Substitutions in a minibinder against a restriction endonuclease domain-containing protein

The target is a restriction endonuclease domain-containing protein.

Target sequence: MNKRTRDEYGGRKDLQDAGWRVQQQDAIAFNEGSESTQHLIAKTLVANELRDRGYRIDTEVEKEGVGEIDVVAYGKGEPPFAVEVETNPTEDVVSDKLHRYYEGEPYCECYVLDVDELPDSITAAQEWVEAQL

Starting binder sequence: NDDDDDENRLIDVHIEVGDAVAELIVFKDEDDPDAINATVIITSKKGVRRYNFRLSADELALKYLLLFIREEVNKIQQ

A model of the two together, with the target as the first chain:
Amino acid sequence: MNKRTRDEYGGRKDLQDAGWRVQQQDAIAFNEGSESTQHLIAKTLVANELRDRGYRIDTEVEKEGVGEIDVVAYGKGEPPFAVEVETNPTEDVVSDKLHRYYEGEPYCECYVLDVDELPDSITAAQEWVEAQL
Amino acid sequence: NDDDDDENRLIDVHIEVGDAVAELIVFKDEDDPDAINATVIITSKKGVRRYNFRLSADELALKYLLLFIREEVNKIQQ
């Protein structure tokens, strides 16, 4: 078994070895800071969609000195990835997040969702989330 | 009705609120495509509480359910 194959199956471990606090909570948490209701709705739908696809999820996943990820998905023998929900994602914000998650971090992709684009029906919102991932 | 439950289930998530955990389960209404049926189960040190809702199938309903969970846990823990 080559190293690339092992890394794909060990994606959660790779993140933990890199210092991310990834736990098998399979639950979302309310952000006690300035989280808007729309941010929470989007985070809920993202977590639900990813669990429906068979991923394990954690929320509010942090690494000291780097930052905090809204949602992390891992499992299914695939590299782990992040989903960030932003109220107003500027180019600088998106670029900074992609830089932090690609450079110096093992096999993480980062999807950045603009919560202002979230549709107002449950099914349309679920379809929109599905299309972004 | 194992198969029917899976097909109609839109959302099934756990939400941590302080020391409590809420499960939010949302189903499509079998007869009205503009409606959902939701169950909230809050488990805390004071026991287990179950709530049932019939709401419109829009994001305002999900907003209501998420805010209800937060507010209800706060009341329980007062």

All structures and binding outcomes here are computed predictions, not measurements.

1. V13Q and I15P change the first strand of the starting binder, where V13 rests against target N48 and I15 against target I28 and F30. The variant is likely to bind the target far less avidly than the starting design. It has no reliably predicted placement, so its contacts are unknown. Proline lacks a backbone NH and may distort the strand, while glutamine adds length and polarity, but the two effects are not separated.

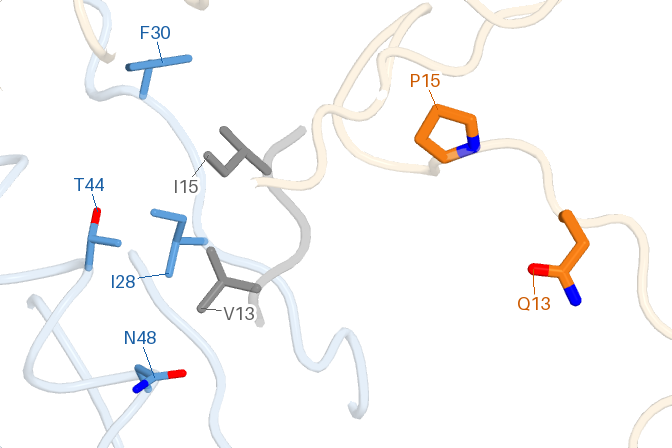
I15P and V13Q overlaid on the earlier design's pose, with old side chains gray, new ones orange and target I28, F30, T44 and N48 blue. The close-ups each come from a single predicted structure, whose polar contacts are dashed; the discussion ignores those that don't recur across predictions.

2. D12H and V13Y alter neighbours on that strand: the D12 backbone hydrogen-bonds to target N48, which V13 also touches. Predicted consequence of the pair: greatly weakened binding relative to the start. No dependable complex emerges. The tyrosine ring may be too large for the space valine occupies, although the histidine could also contribute.

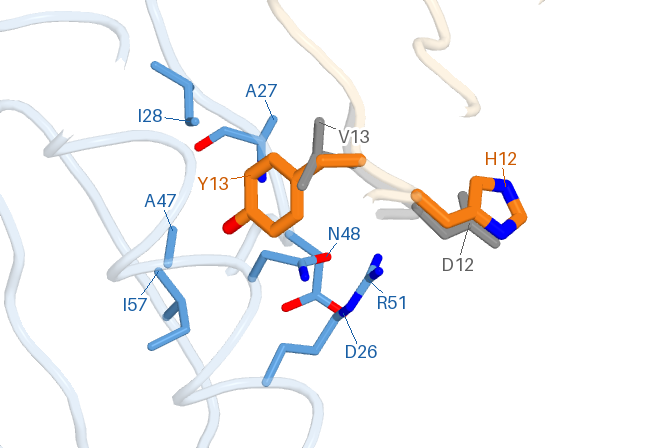
V13Y and D12H beside target A27, I28, N48 and R51.

3. E16D shortens a first-strand residue that lies against target A27 and pairs its backbone with target I28; A57K changes a loop residue whose backbone bonds to that of target I122. With both, the modelled binder appears to bind less tightly than the start. These backbone bonds survive and binder L10 gains target T123, but D16 leaves target A27 and binder I36 leaves target I122. The lost packing may explain the decline, with neither substitution singled out.

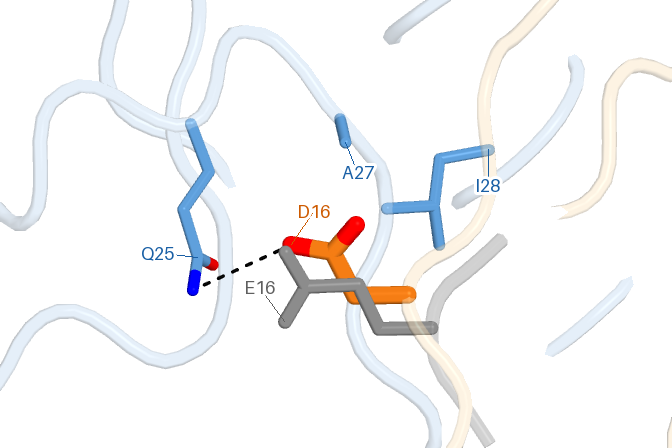
E16D with target Q25, A27 and I28.

4. V13Y alone replaces the valine that sits against target N48. This variant is expected to bind far less avidly than the start. Again the binder cannot be placed with confidence. Tyrosine is therefore enough to cause a large loss without D12H, plausibly because its ring crowds the strand away from the target.

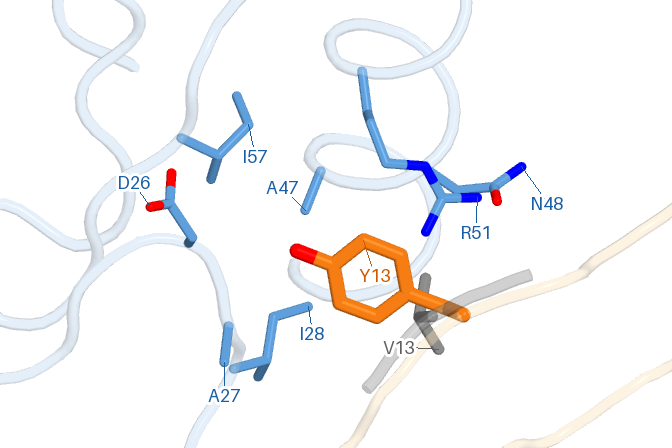
V13Y among target A27, I28, A47, N48 and R51.

5. L62K changes the binder's second helix, where leucine meets I41 and L45 on a target helix. Computed consequence of L62K: much weaker binding than the start. The prediction settles on no trustworthy arrangement. A likely cause is the cost of removing water from a charged amine to set it against two hydrocarbon side chains.

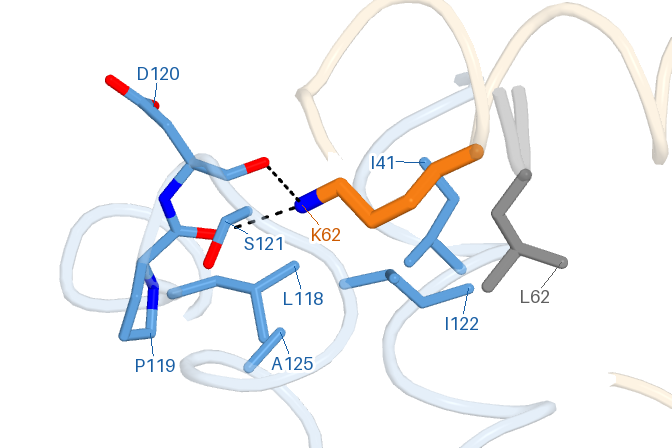
L62K near target I41, D120, I122 and A125.

6. L66V shortens a second-helix residue that contacts target L40 and I41. With L66V, the binder is predicted to bind less tightly than the start. V66 touches target F30 and L40 but no longer I41. Binder E16 gains a backbone bond to target F30, while binder A57 loses its bond to target I122. Valine's shorter reach and lower preference for helices may both count against it.

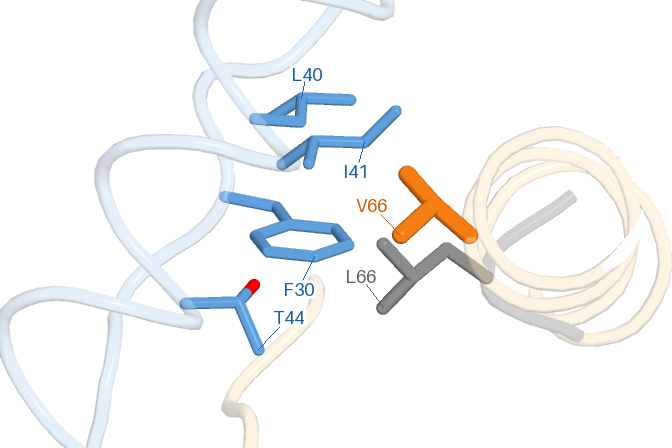
L66V with target F30, L40, I41 and T44.

7. V13A and V17T replace first-strand valines that contact target N48 and F30, respectively. The variant is predicted to bind far less avidly than the start. A13 only grazes target I28, T44, N48 and R51, T17 still meets target F30, and the bond from binder A57 to target I122 disappears. Alanine probably underfills its site, though a hydroxyl beside the aromatic ring could add to the penalty.

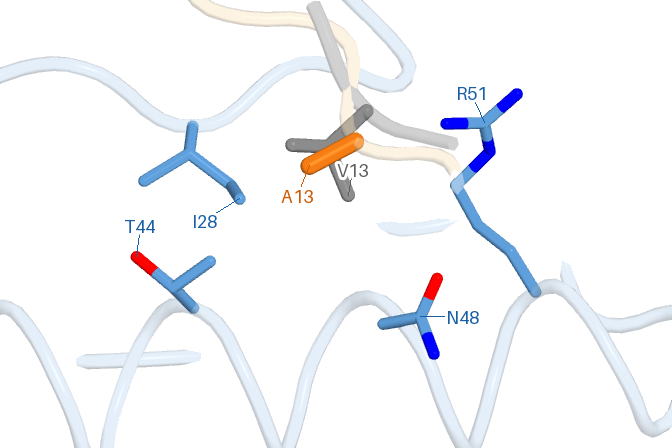
V13A with target I28, T44, N48 and R51.

8. I15A and V17A trim two first-strand side chains that lie on target F30, with I15 also reaching target I28. Modelled consequence of the pair: sharply weakened binding compared with the start. A15 retains only target F30, A17 makes no consistent contact, and binder A57 loses its backbone bond, although binder V13 gains target T44. The hydrophobic surface on this target loop seems to need more cover than methyl groups provide.

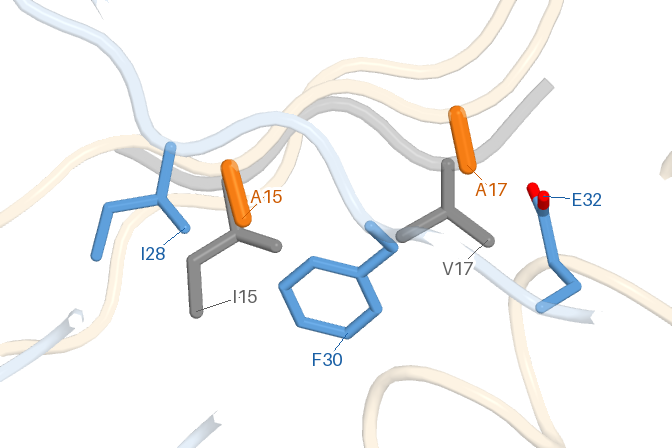
I15A and V17A beside target I28, F30 and E32.

9. L62N puts an amide in place of the helix leucine facing target I41 and L45. With L62N, the modelled binder appears to bind far less tightly than the start. N62 touches target I41 and I122, and new contacts form between the binder's first strand and target F30, T44 and I122. As with L62K, the likely cost is a polar group in a hydrophobic patch, which the added contacts apparently do not repay.

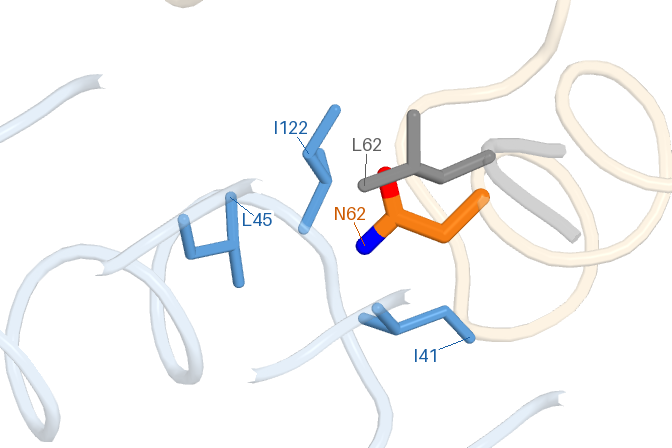
L62N with target I41, L45 and I122.

10. I36P changes a third-strand residue resting on target I122, and L67M a second-helix residue that only brushes target T37. The variant is expected to bind far less avidly than the start, which remains the best design so far. P36 has no lasting target contact, and M67 stays as marginal as the leucine. Proline is the likelier cause, since it may also disturb the binder's sheet, but it is not tested alone.

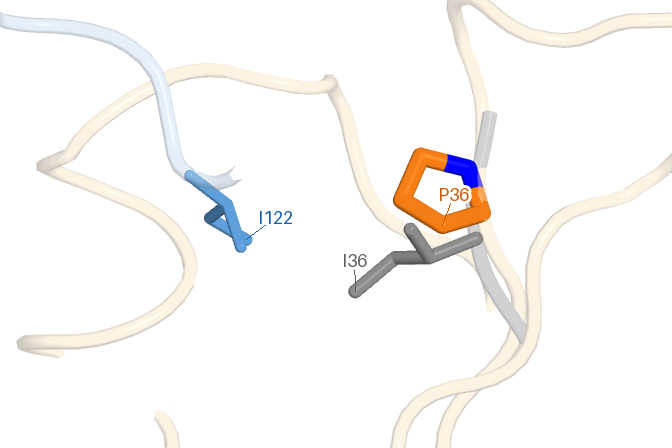
I36P next to target I122.

11. E16R reverses the charge of the strand residue that touches target A27 and pairs with the backbone of target I28. Predicted consequence of E16R: strengthened binding, making this the best design so far, and R16 is carried forward. Arginine keeps the backbone bond and now lies against target Q25, hydrogen-bonding to it. Its length and hydrogen-bond donors probably suit that glutamine, consistent with the decline of the design carrying the shorter D16.

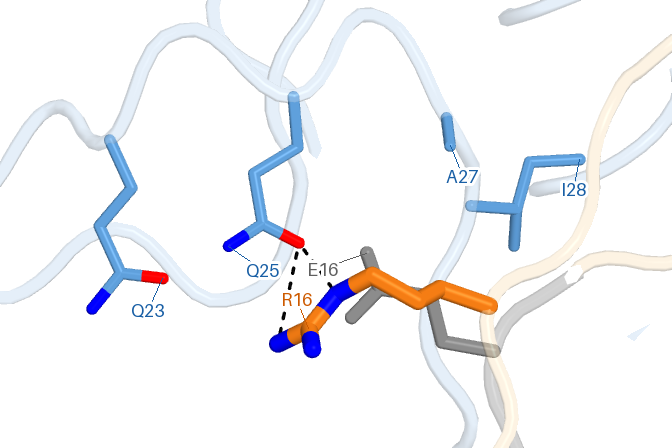
E16R with target Q23, Q25, A27 and I28.

12. H14F and E59I are added to the R16 design. On the first strand, H14 touches target A27 and pairs with target I28; on the second helix, E59 hydrogen-bonds to target Q38 and meets target D120 through packing and a backbone bond. With both substitutions, the binder is predicted to bind more tightly, and both are kept. The backbone bonds persist, F14 adds target R51, and I59 exchanges the Q38 bond for contact with target I41 and I122. Binder L66 also gains target F30. Broader nonpolar packing and removal of a negative charge near target D120 may help, but the credit cannot be divided.

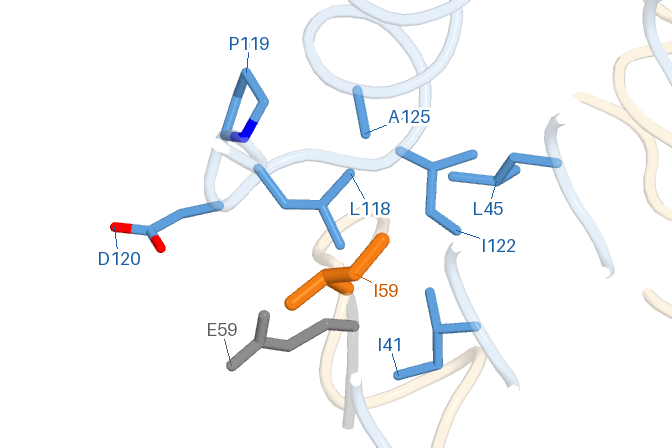
E59I among target I41, L45, D120, I122 and A125.

13. I59E restores glutamate where isoleucine contacts target I41, D120 and I122, while L62F enlarges the helix leucine touching target L45. The variant is expected to bind far less avidly than the best design so far. E59 keeps only target D120, and F62 spreads over target I41, T44, L45 and I122. Binder L10 and A57 lose their backbone bonds to target Q126 and I122. The ring may wedge the partners apart, and the returning charge may compound this.

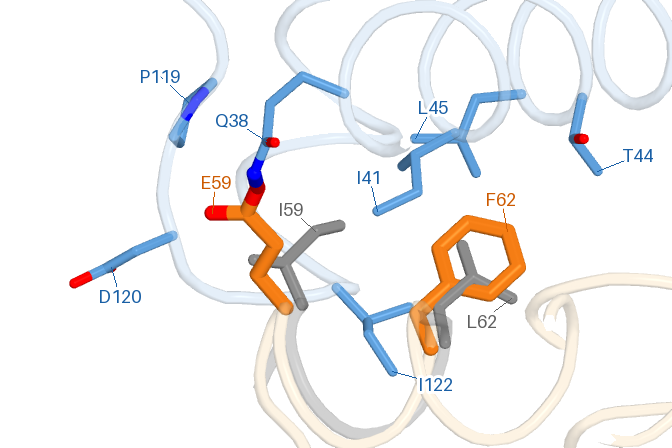
I59E and L62F with target I41, T44, L45, D120 and I122.

14. R16K changes the strand residue paired with target I28, and I59S shrinks the helix residue against target I41, D120 and I122. Computed consequence of the pair: roughly preserved binding, and the best design so far is unchanged. Both backbone bonds remain and K16 touches target Q25, but S59 gives up the isoleucine's packing and binder L66 leaves target F30. Lysine seems able to stand in for arginine, and packing at position 59 may be dispensable, unless the substitutions offset each other.

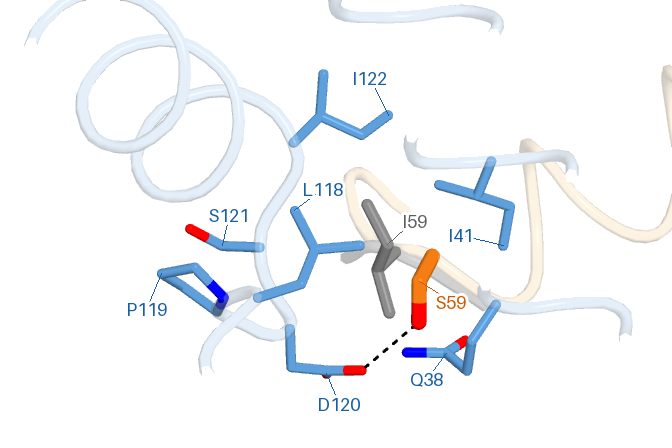
I59S near target Q38, I41, D120 and I122.

15. D12I replaces a strand residue whose backbone bonds to target N48 and R51, and L62W replaces the leucine against target L45. With both, the modelled binder appears to bind less tightly than the best design so far. I12 keeps the N48 bond and leans on R51, while W62 contacts target I41, T44, L45 and I122 and hydrogen-bonds to T44. Binder V13 and I15 gain target T44, but V13 leaves target I28 and binder L10 loses its bonds to target N48 and Q126. As in design 13, bulk at position 62 may displace the first strand, though neither design isolates it.

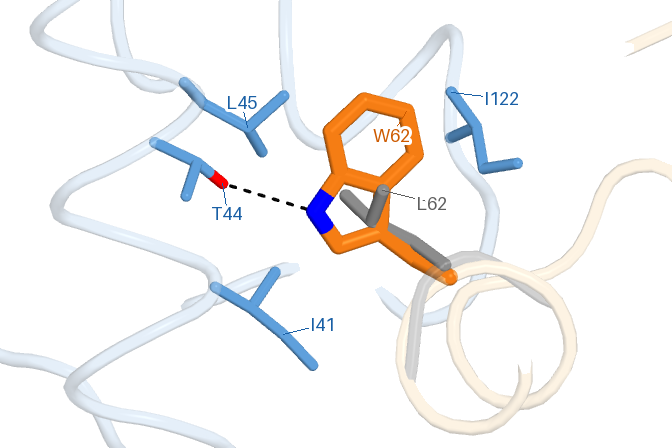
L62W with target I41, T44, L45 and I122.

16. N74K adds a positive charge at a second-helix position with no persistent target contact. The variant is predicted to bind about as well as the best design so far and is not carried forward. K74 forms a salt bridge with target E32. Such a pair at the edge of an interface probably gains little, because water competes for both charges.

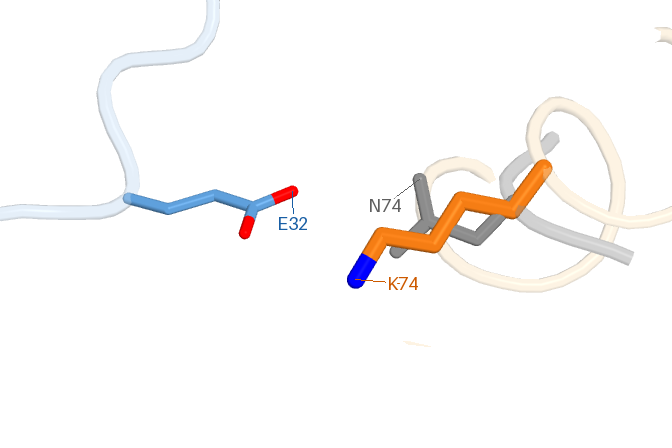
N74K beside target E32.

17. I15F enlarges the strand residue on target I28 and F30, and D58K reverses the charge of a loop residue that only skims target D120, S121 and I122. Predicted consequence of the pair: stronger binding than the best design so far, and both are kept. F15 retains target I28 and F30 and adds T44, while K58 remains peripheral. Binder L10, R16 and I59 gain packing with target Q126, Q25 and A125, respectively, and binder L62 leaves target L45. The ring may fill its hydrophobic site better and lysine may suit the nearby acidic D120; either could drive the gain.

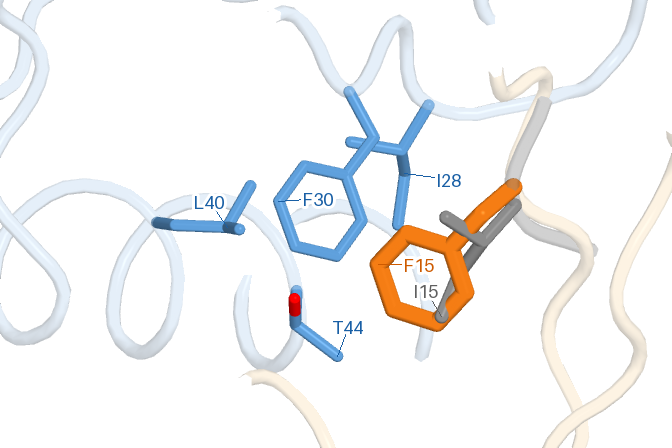
I15F with target I28, F30, L40 and T44.

18. I11F changes a strand residue against target L45 and N48, and I59Q the helix residue against target I41, D120, S121, I122 and A125. With both, the binder is predicted to bind less tightly than the best design so far, and neither is kept. F11 has the same partners, Q59 hydrogen-bonds to the backbone of target L118 and P119, and binder K58 forms a salt bridge with target D120. However, binder L10 and D12 lose their backbone bonds to target N48. Since serine appears tolerated at position 59, a strand shifted by F11 is a plausible but unproven cause.

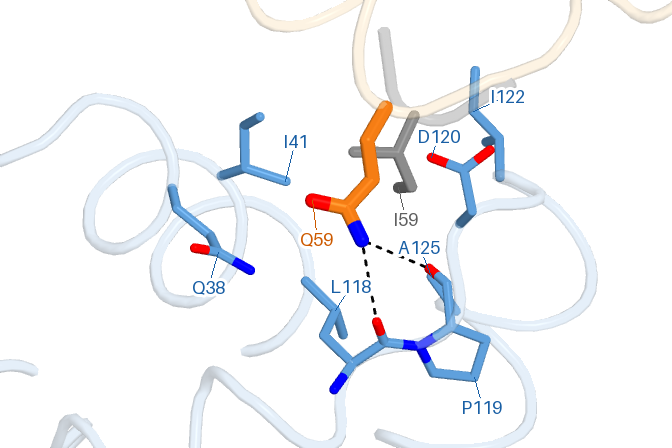
I59Q among target I41, L118, P119, D120 and I122.

The best design overall is design 17, which carries H14F, I15F, E16R, D58K and E59I. Its interface is modelled with confidence, and it is predicted to bind far more strongly than the start.

Final binder sequence: NDDDDDENRLIDVFFRVGDAVAELIVFKDEDDPDAINATVIITSKKGVRRYNFRLSAKILALKYLLLFIREEVNKIQQ

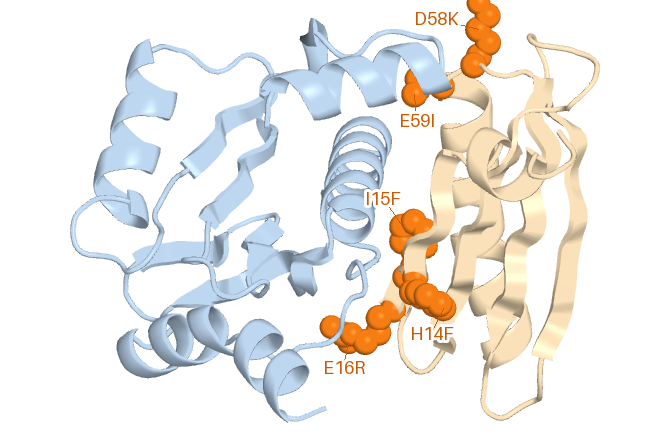
The whole final complex, with the target pale blue, the binder pale orange and side chains that differ from the start as orange spheres.

The predictions favor a binder strand whose backbone pairs with target I28 and F30 through positions 14 and 16 and bonds to target N48 through positions 10 and 12. Along it, they favor isoleucine at 11, compact valines at 13 and 17, and a long, positively charged residue at 16 reaching target Q25. Phenylalanine appears to suit position 14, against target A27 and R51, and position 15, against target I28, F30 and T44, although each arrives with a second substitution.

On the binder helix, leucines at 62 and 66 best suit the hydrophobic surface around target I41, while binder I36 and the A57 backbone hold target I122. Position 59 bonds through its backbone to target D120 and carries isoleucine in the best design, though serine seems acceptable.

The predictions disfavor proline in the contacting strands, tyrosine at 13, smaller side chains over target F30, polar residues at 62 and probably aromatic ones there too. Extra side-chain contacts or salt bridges do not by themselves improve predicted binding, particularly when backbone hydrogen bonds are lost in exchange.